# Shaping a minibinder for an SMI1-KNR4 protein

A lone phenylalanine stands among aspartates and glutamates on one patch of our target, an SMI1-KNR4 cell-wall protein from Eubacteriales.

Target sequence: MNKEIMKLTQTMKYNSFSSEETIKSVELEIDMIFPTQYREFMLETNGAEGNIGQNSYLAIWSIEEIVSLNIDGKVEEFTPELVQFASDGGGMAYAFDKRDKEISIVAIPDDSIHIEDAEFLGKTFQEFLQYLYDTE

Starting minibinder, 84 residues: GYSREEAREILRRLYEEIEGEPPDELLDVEEAVDYALANGIGHNLSAAAKRYYEQWLERNPDVPKEERRAIAYVLREYFRELEQ

Predicted structure:
Amino acid sequence: MNKEIMKLTQTMKYNSFSSEETIKSVELEIDMIFPTQYREFMLETNGAEGNIGQNSYLAIWSIEEIVSLNIDGKVEEFTPELVQFASDGGGMAYAFDKRDKEISIVAIPDDSIHIEDAEFLGKTFQEFLQYLYDTE
Amino acid sequence: GYSREEAREILRRLYEEIEGEPPDELLDVEEAVDYALANGIGHNLSAAAKRYYEQWLERNPDVPKEERRAIAYVLREYFRELEQ
Repeated sequence: MNKEIMKLTQTMKYNSFSSEETIKSVELEIDMIFPTQYREFMLETNGAEGNIGQNSYLAIWSIEEIVSLNIDGKVEEFTPELVQFASDGGGMAYAFDKRDKEISIVAIPDDSIHIEDAEFLGKTFQEFLQYLYDTE
Repeated sequence: GYSREEAREILRRLYEEIEGEPPDELLDVEEAVDYALANGIGHNLSAAAKRYYEQWLERNPDVPKEERRAIAYVLREYFRELEQ
């Protein structure tokens, strides 16, 4: 991961490493290529959980949990434009947004059935982390 | 709002556009609304709709993925109308 992402996540607890093989397997199943910065982060950490910045909590799920958690959340049925990958631990999910050619990151209430409830947070994984880090 | 017959006709038409011919025992939209209002009145209508969908799916475990998407679409559109 780059130095800026490492700095933004320094207060979080990392999981164990993941593998290129496992990540590619999940990409095939969800029919989406993960953004580069996220992929690099997951290779080294396989997810993380903790405070980010002064006022935010973030749980980035392990790669092995992505498919089952999206099934449990009925994401394909109600918001097929999204692949959820993280949560704030309090009812907000964070998701990759597939509507445009380049994947962006949005927030959506985890009980929402409307894509219109999605709120843009960043064009990259680093921008997403910076947004949460800077939230007051 | 819509009567039960109007809701079933909207569901049938949307289902045909997305999935082809619908089965006779498709999701009862007015029943889903009654459930949602009883369990998620006001600001929780989306959560109640999702819970109704989950219970419907338990009763109908063999529904193909494309049919599930059509039903979720109809629920979403109907509840969007109610939230306005």

Every structure and outcome here is a model's prediction, untested by experiment. Each variant carries substitutions in the binder and is compared with the parent sequence, the best design so far.

## Basic residues on helix 4

Problem: What does R76→Y, on helix 4, do to the starting design?

Solution: The variant ranks worse. Neither sequence is placed reliably on the target, so contacts cannot explain the difference.

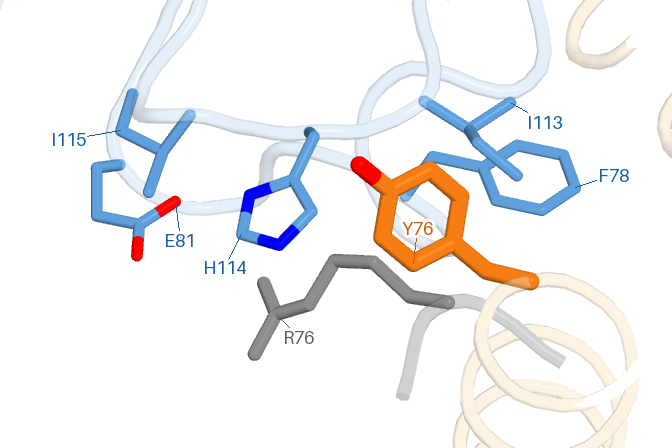
R76→Y near target F78, I113 and H114, with the old side chain gray, the new one orange and target residues blue. These views use one predicted model apiece and draw its polar contacts as dashes; the description keeps to bonds found in a majority of the models.

Problem: K65→R keeps a positive charge on the same helix. Does the exchange matter?

Solution: The variant is expected to be a stronger binder and becomes the parent sequence. It now takes a defined position, with R65 forming a salt bridge to target E76. Arginine's longer reach and broad guanidinium group may engage that carboxylate better than lysine can.

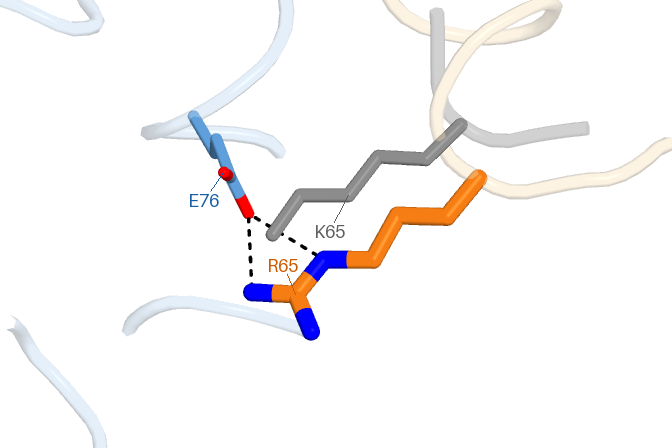
K65→R beside target E76.

## Across the binding face

Problem: How do A47→Y, K50→Q and Y53→R fare together on helix 3?

Solution: They rank far worse. In the parent sequence, A47 rests against target D111, K50 hydrogen-bonds to the backbone of target G73 and D110, and Y53 lies against target K74, E77 and F78, hydrogen-bonding to E77. Added bulk, a lost charge or a lost ring could each explain why the variant has no dependable placement.

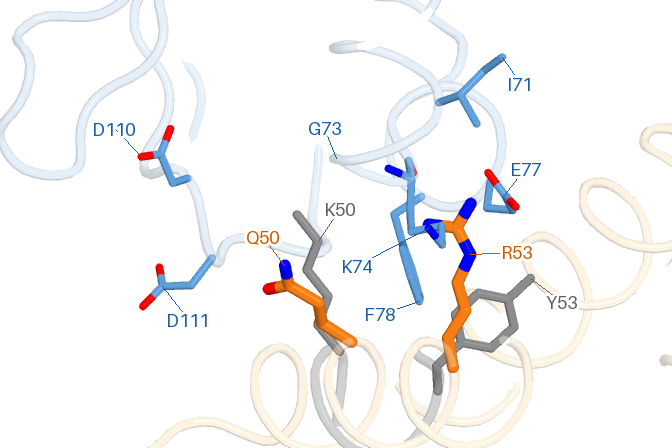
K50→Q and Y53→R, overlaid on the parent's pose, near target G73, E77, F78 and D110.

Problem: What follows from F79→H on helix 4?

Solution: Binding is less likely, by the model. Binder F79 only grazes target I113, so its contacts do little to explain why the variant's position becomes uncertain.

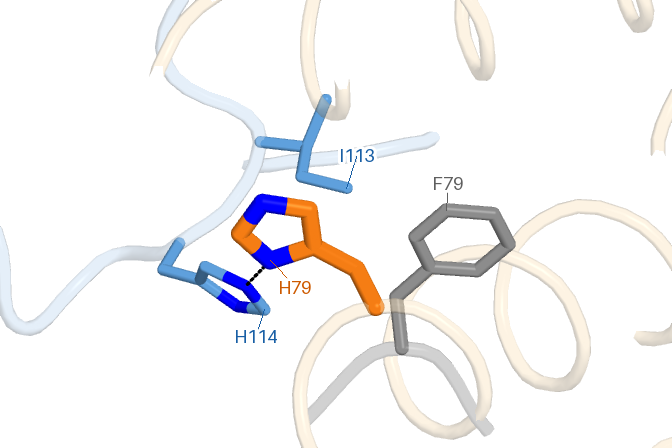
F79→H beside target I113 and H114.

Problem: N44→K adds a positive charge to the loop before helix 3. What should we expect?

Solution: The substitution is computed to be highly unfavorable. Binder N44 hydrogen-bonds to target D111, while the variant finds no clear placement. Lysine could attract an aspartate, but it may be too long to replace the short amide.

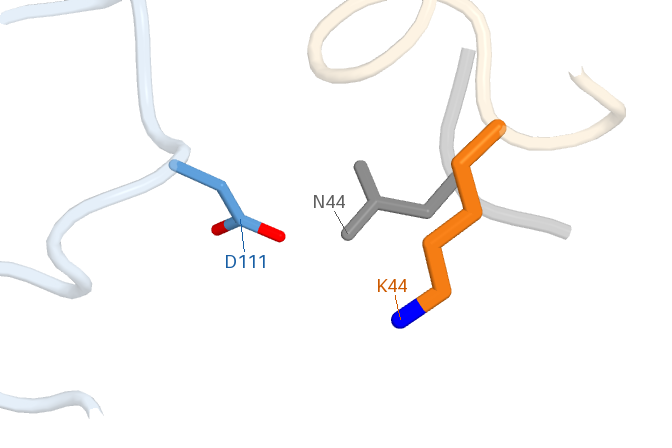
N44→K beside target D111.

Problem: What happens when K50→E reverses a charge on helix 3?

Solution: A much weaker binder is expected. Besides bonding to the target backbone, K50 lies against target F78, D111 and I113. Glutamate cannot donate hydrogen bonds to backbone carbonyls, and target D110 and D111 probably repel it.

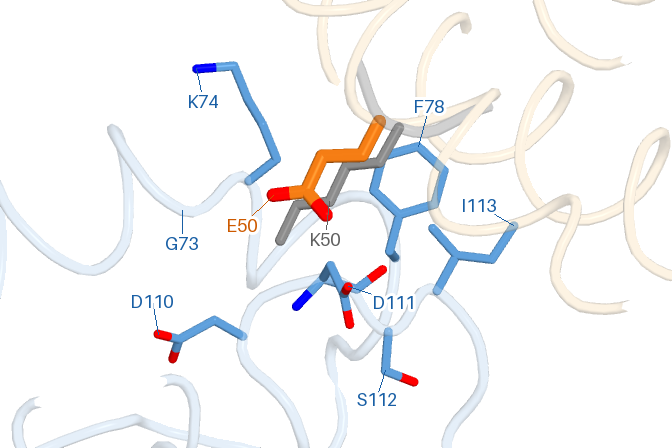
K50→E, overlaid on the parent's pose, among target G73, F78, D110 and D111.

Problem: How does helix 4 respond to R65→K, R69→A and A72→L?

Solution: This variant ranks far worse. Both binder arginines form salt bridges with target E76 in the parent sequence, and A72 nestles against target E77 and F78. R65→K undoes the earlier gain, while alanine removes a charge and leucine may crowd a close fit.

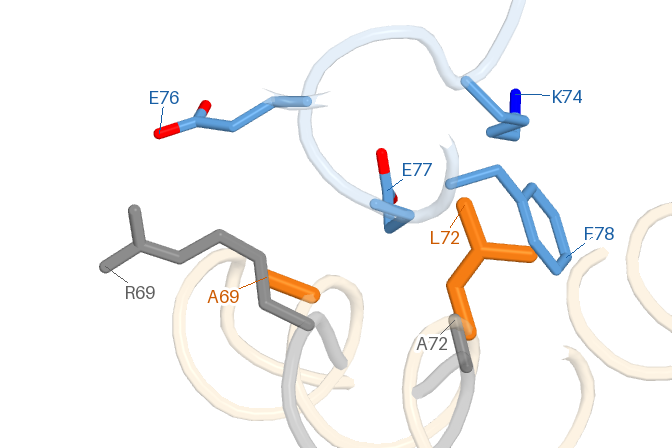
R69→A and A72→L, overlaid on the parent's pose, near target E76, E77 and F78.

Problem: Suppose A49→G, K50→R and Y53→K on helix 3 join E83→D on helix 4. Which way does the ranking move?

Solution: It becomes much worse. The variant alters K50's backbone-binding tip and removes Y53's ring. Glycine may also loosen the helix where A49 brushes target I113, and aspartate may be too short for E83's hydrogen bond to target H114. These effects cannot be separated.

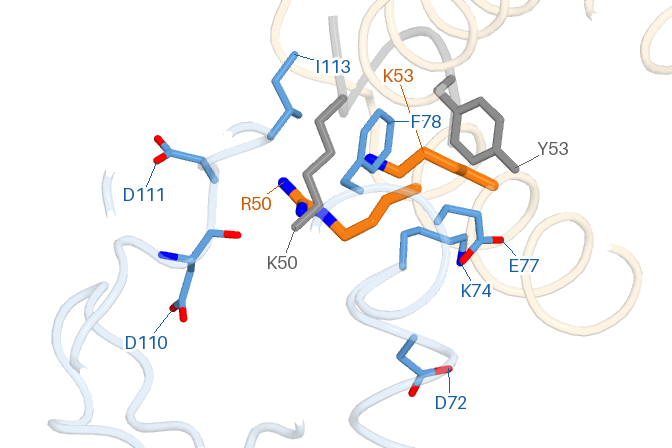
K50→R and Y53→K, overlaid on the parent's pose, near target E77, F78 and D110.

Problem: K50→R, Y53→F and E54→D, all on helix 3, each stay within a chemical family. What is their joint effect?

Solution: By the model, the variant is far less likely to bind. Arginine may fit poorly where lysine meets the target backbone, phenylalanine lacks a hydroxyl for target E77, and aspartate shortens a side chain that leans on target K74. Any of these could be responsible.

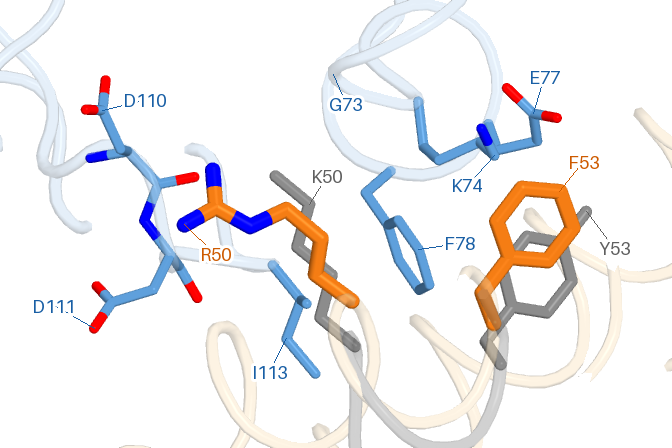
K50→R and Y53→F, overlaid on the parent's pose, near target G73, E77, F78 and D110.

Problem: What about R80→Y, late in helix 4?

Solution: It is computed to be unfavorable. Binder R80 lies against target H114 and forms a salt bridge with target E116. Tyrosine might still meet the histidine but cannot supply the charge, a plausible reason for the decline.

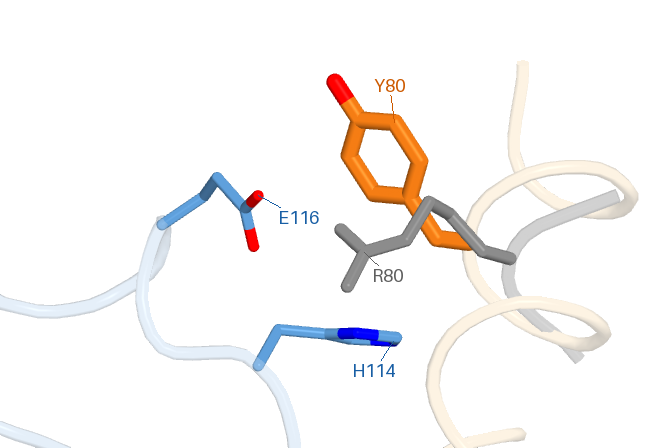
R80→Y beside target H114 and E116.

## The interface and its surrounding scaffold

Problem: Where does E19→L on helix 1, with R69→K, Y78→F and F79→H on helix 4, leave the design?

Solution: It ranks better, and all four substitutions enter the parent sequence. Binder K69 keeps the salt bridge to target E76 but loses arginine's packing against target E76 and E77, and K50 stops touching target D111. Binder L19 and F78 make no lasting target contact, and H79 only brushes target I113. The contacts leave the gain unexplained. F79→H alone ranks worse, so its companions may offset or alter its effect.

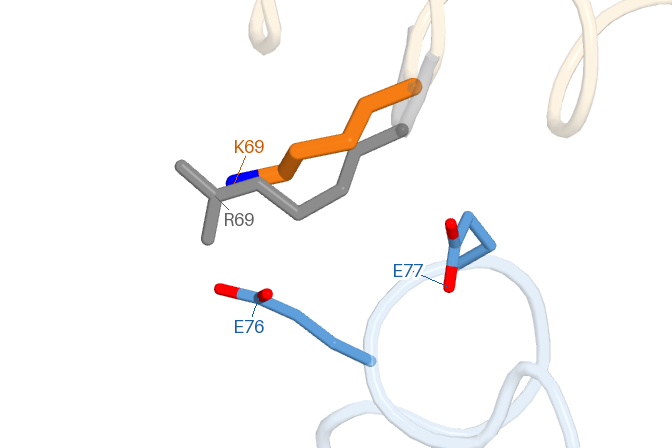
R69→K beside target E76 and E77.

Problem: What comes of Y2→R in the opening loop, E30→D on helix 2 and A49→L on helix 3?

Solution: The set is computed to be favorable and is carried forward. Binder positions 2 and 30 have no persistent target contact, and L49, like alanine, just grazes target I113. Elsewhere, binder S46 gains hydrogen bonds to the backbone of target D111 and I113, K50 touches target D111 again, and R76 loses its packing against target F78. A subtle reseating may explain the gain, though no single substitution can claim it.

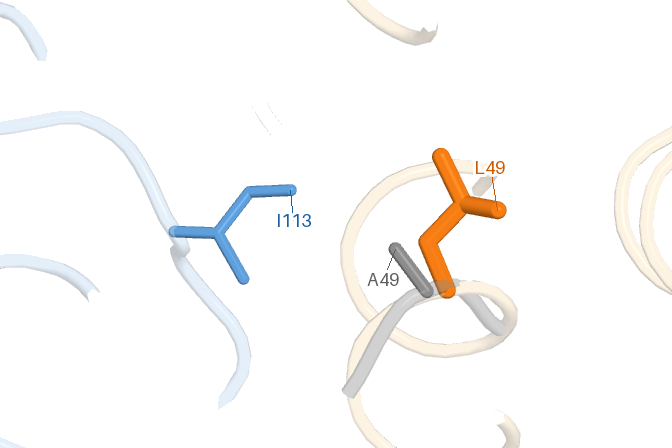
A49→L beside target I113.

Problem: How does this parent sequence take K50→E and L57→N on helix 3, plus R80→Y on helix 4?

Solution: The variant is expected to be a far weaker binder. K50→E and R80→Y, each already unfavorable alone, remove the groups that engage the target backbone and target E116. Binder L57 touches target K74 only lightly, and the effect of replacing it is unknown.

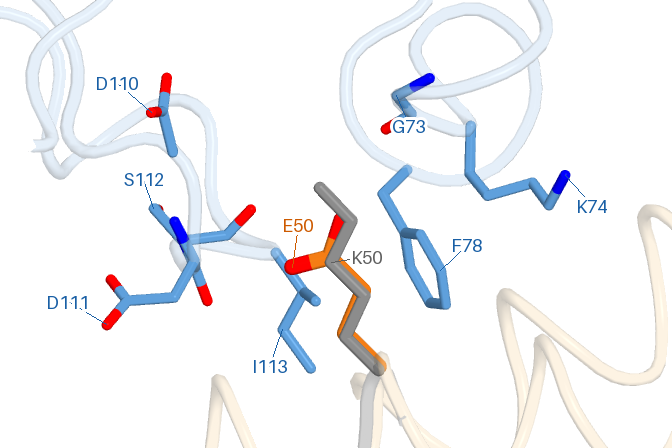
K50→E, overlaid on the parent's pose, among target G73, D110, D111 and I113.

## Around the middle of helix 4

Problem: R76→K trades one basic side chain for another on helix 4. How does it compare?

Solution: The model finds it more likely to bind, and it becomes the parent sequence. Like arginine, K76 hydrogen-bonds to the backbone of target F78 and touches target I113 and H114. Both K76 and binder K50 now also pack against target F78, suggesting that the slimmer side chain allows a closer fit.

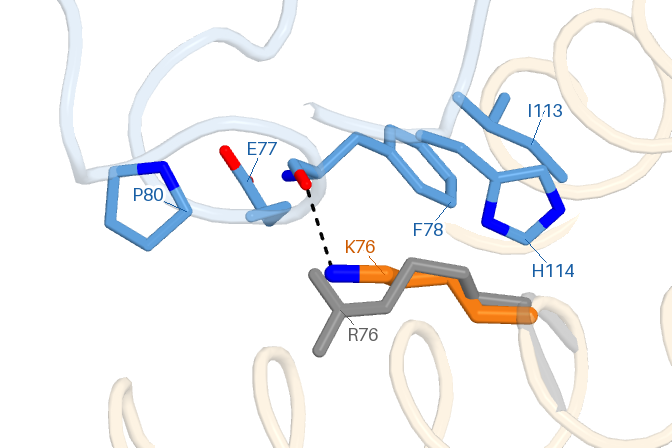
R76→K among target F78, I113 and H114.

Problem: And Y73→K, about one helical turn away?

Solution: It ranks far worse. Neither side chain holds a contact with the target, yet the binder shifts position. Tyrosine may support the binder's own fold, but the interface contacts offer no direct explanation.

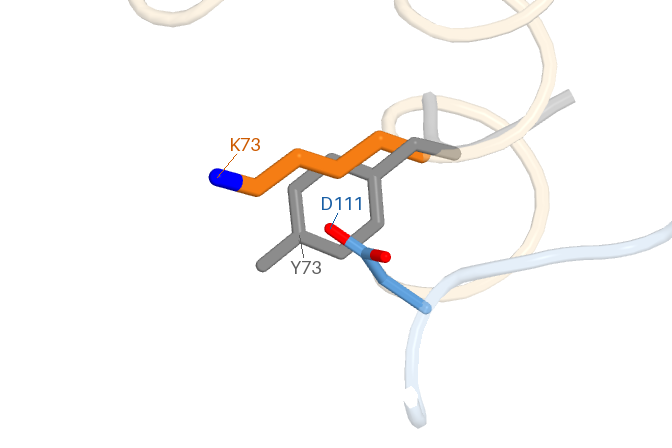
Y73→K with target D111, the parent binder overlaid on the variant's pose.

Problem: What results from R59→K on helix 3, with A72→F and K76→R on helix 4?

Solution: The combination is computed to be strongly unfavorable. Binder R59 has no stable target contact, and K76→R reverses a favorable substitution. Phenylalanine may also be too large for A72's place against target E77 and F78, although position 72 is never changed alone.

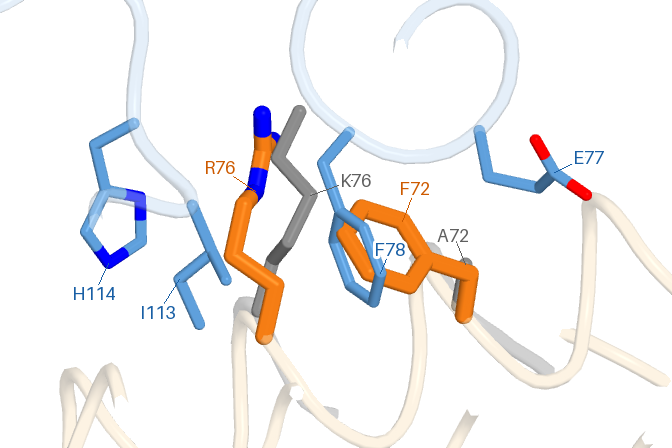
A72→F and K76→R, overlaid on the parent's pose, near target E77, F78, I113 and H114.

## The whole interface

The best design ranks far better than the start and has a confidently predicted interface. It carries Y2→R, E19→L, E30→D, A49→L, K65→R, R69→K, R76→K, Y78→F and F79→H.

Final sequence: GRSREEAREILRRLYEEILGEPPDELLDVDEAVDYALANGIGHNLSAALKRYYEQWLERNPDVPREERKAIAYVLKEFHRELEQ

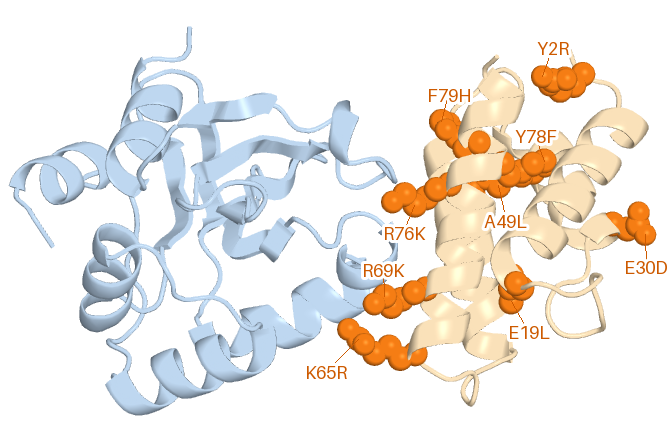
The final complex, with the target pale blue, the binder pale orange and side chains that differ from the start as orange spheres.

The predictions favor precisely placed positive side chains on binder helices 3 and 4: lysine at 50 for the backbone of target G73 and D110, lysine at 76 for target F78, and arginines at 65 and 80 for target E76 and E116, respectively. Short polar residues, binder N44 and S46, hydrogen-bond to the target loop around D111. In the final model, binder L49 and H79 lie against target I113, and H79 also hydrogen-bonds to target H114.

Tyrosine at binder position 53 and a small residue at 72 appear to suit target E77 and F78, though that evidence comes from combined substitutions. In the binder, the predictions argue against an acid at 50, lysine at 44, tyrosine at 80 and lysine in place of Y73, even though that tyrosine makes no lasting contact with the target.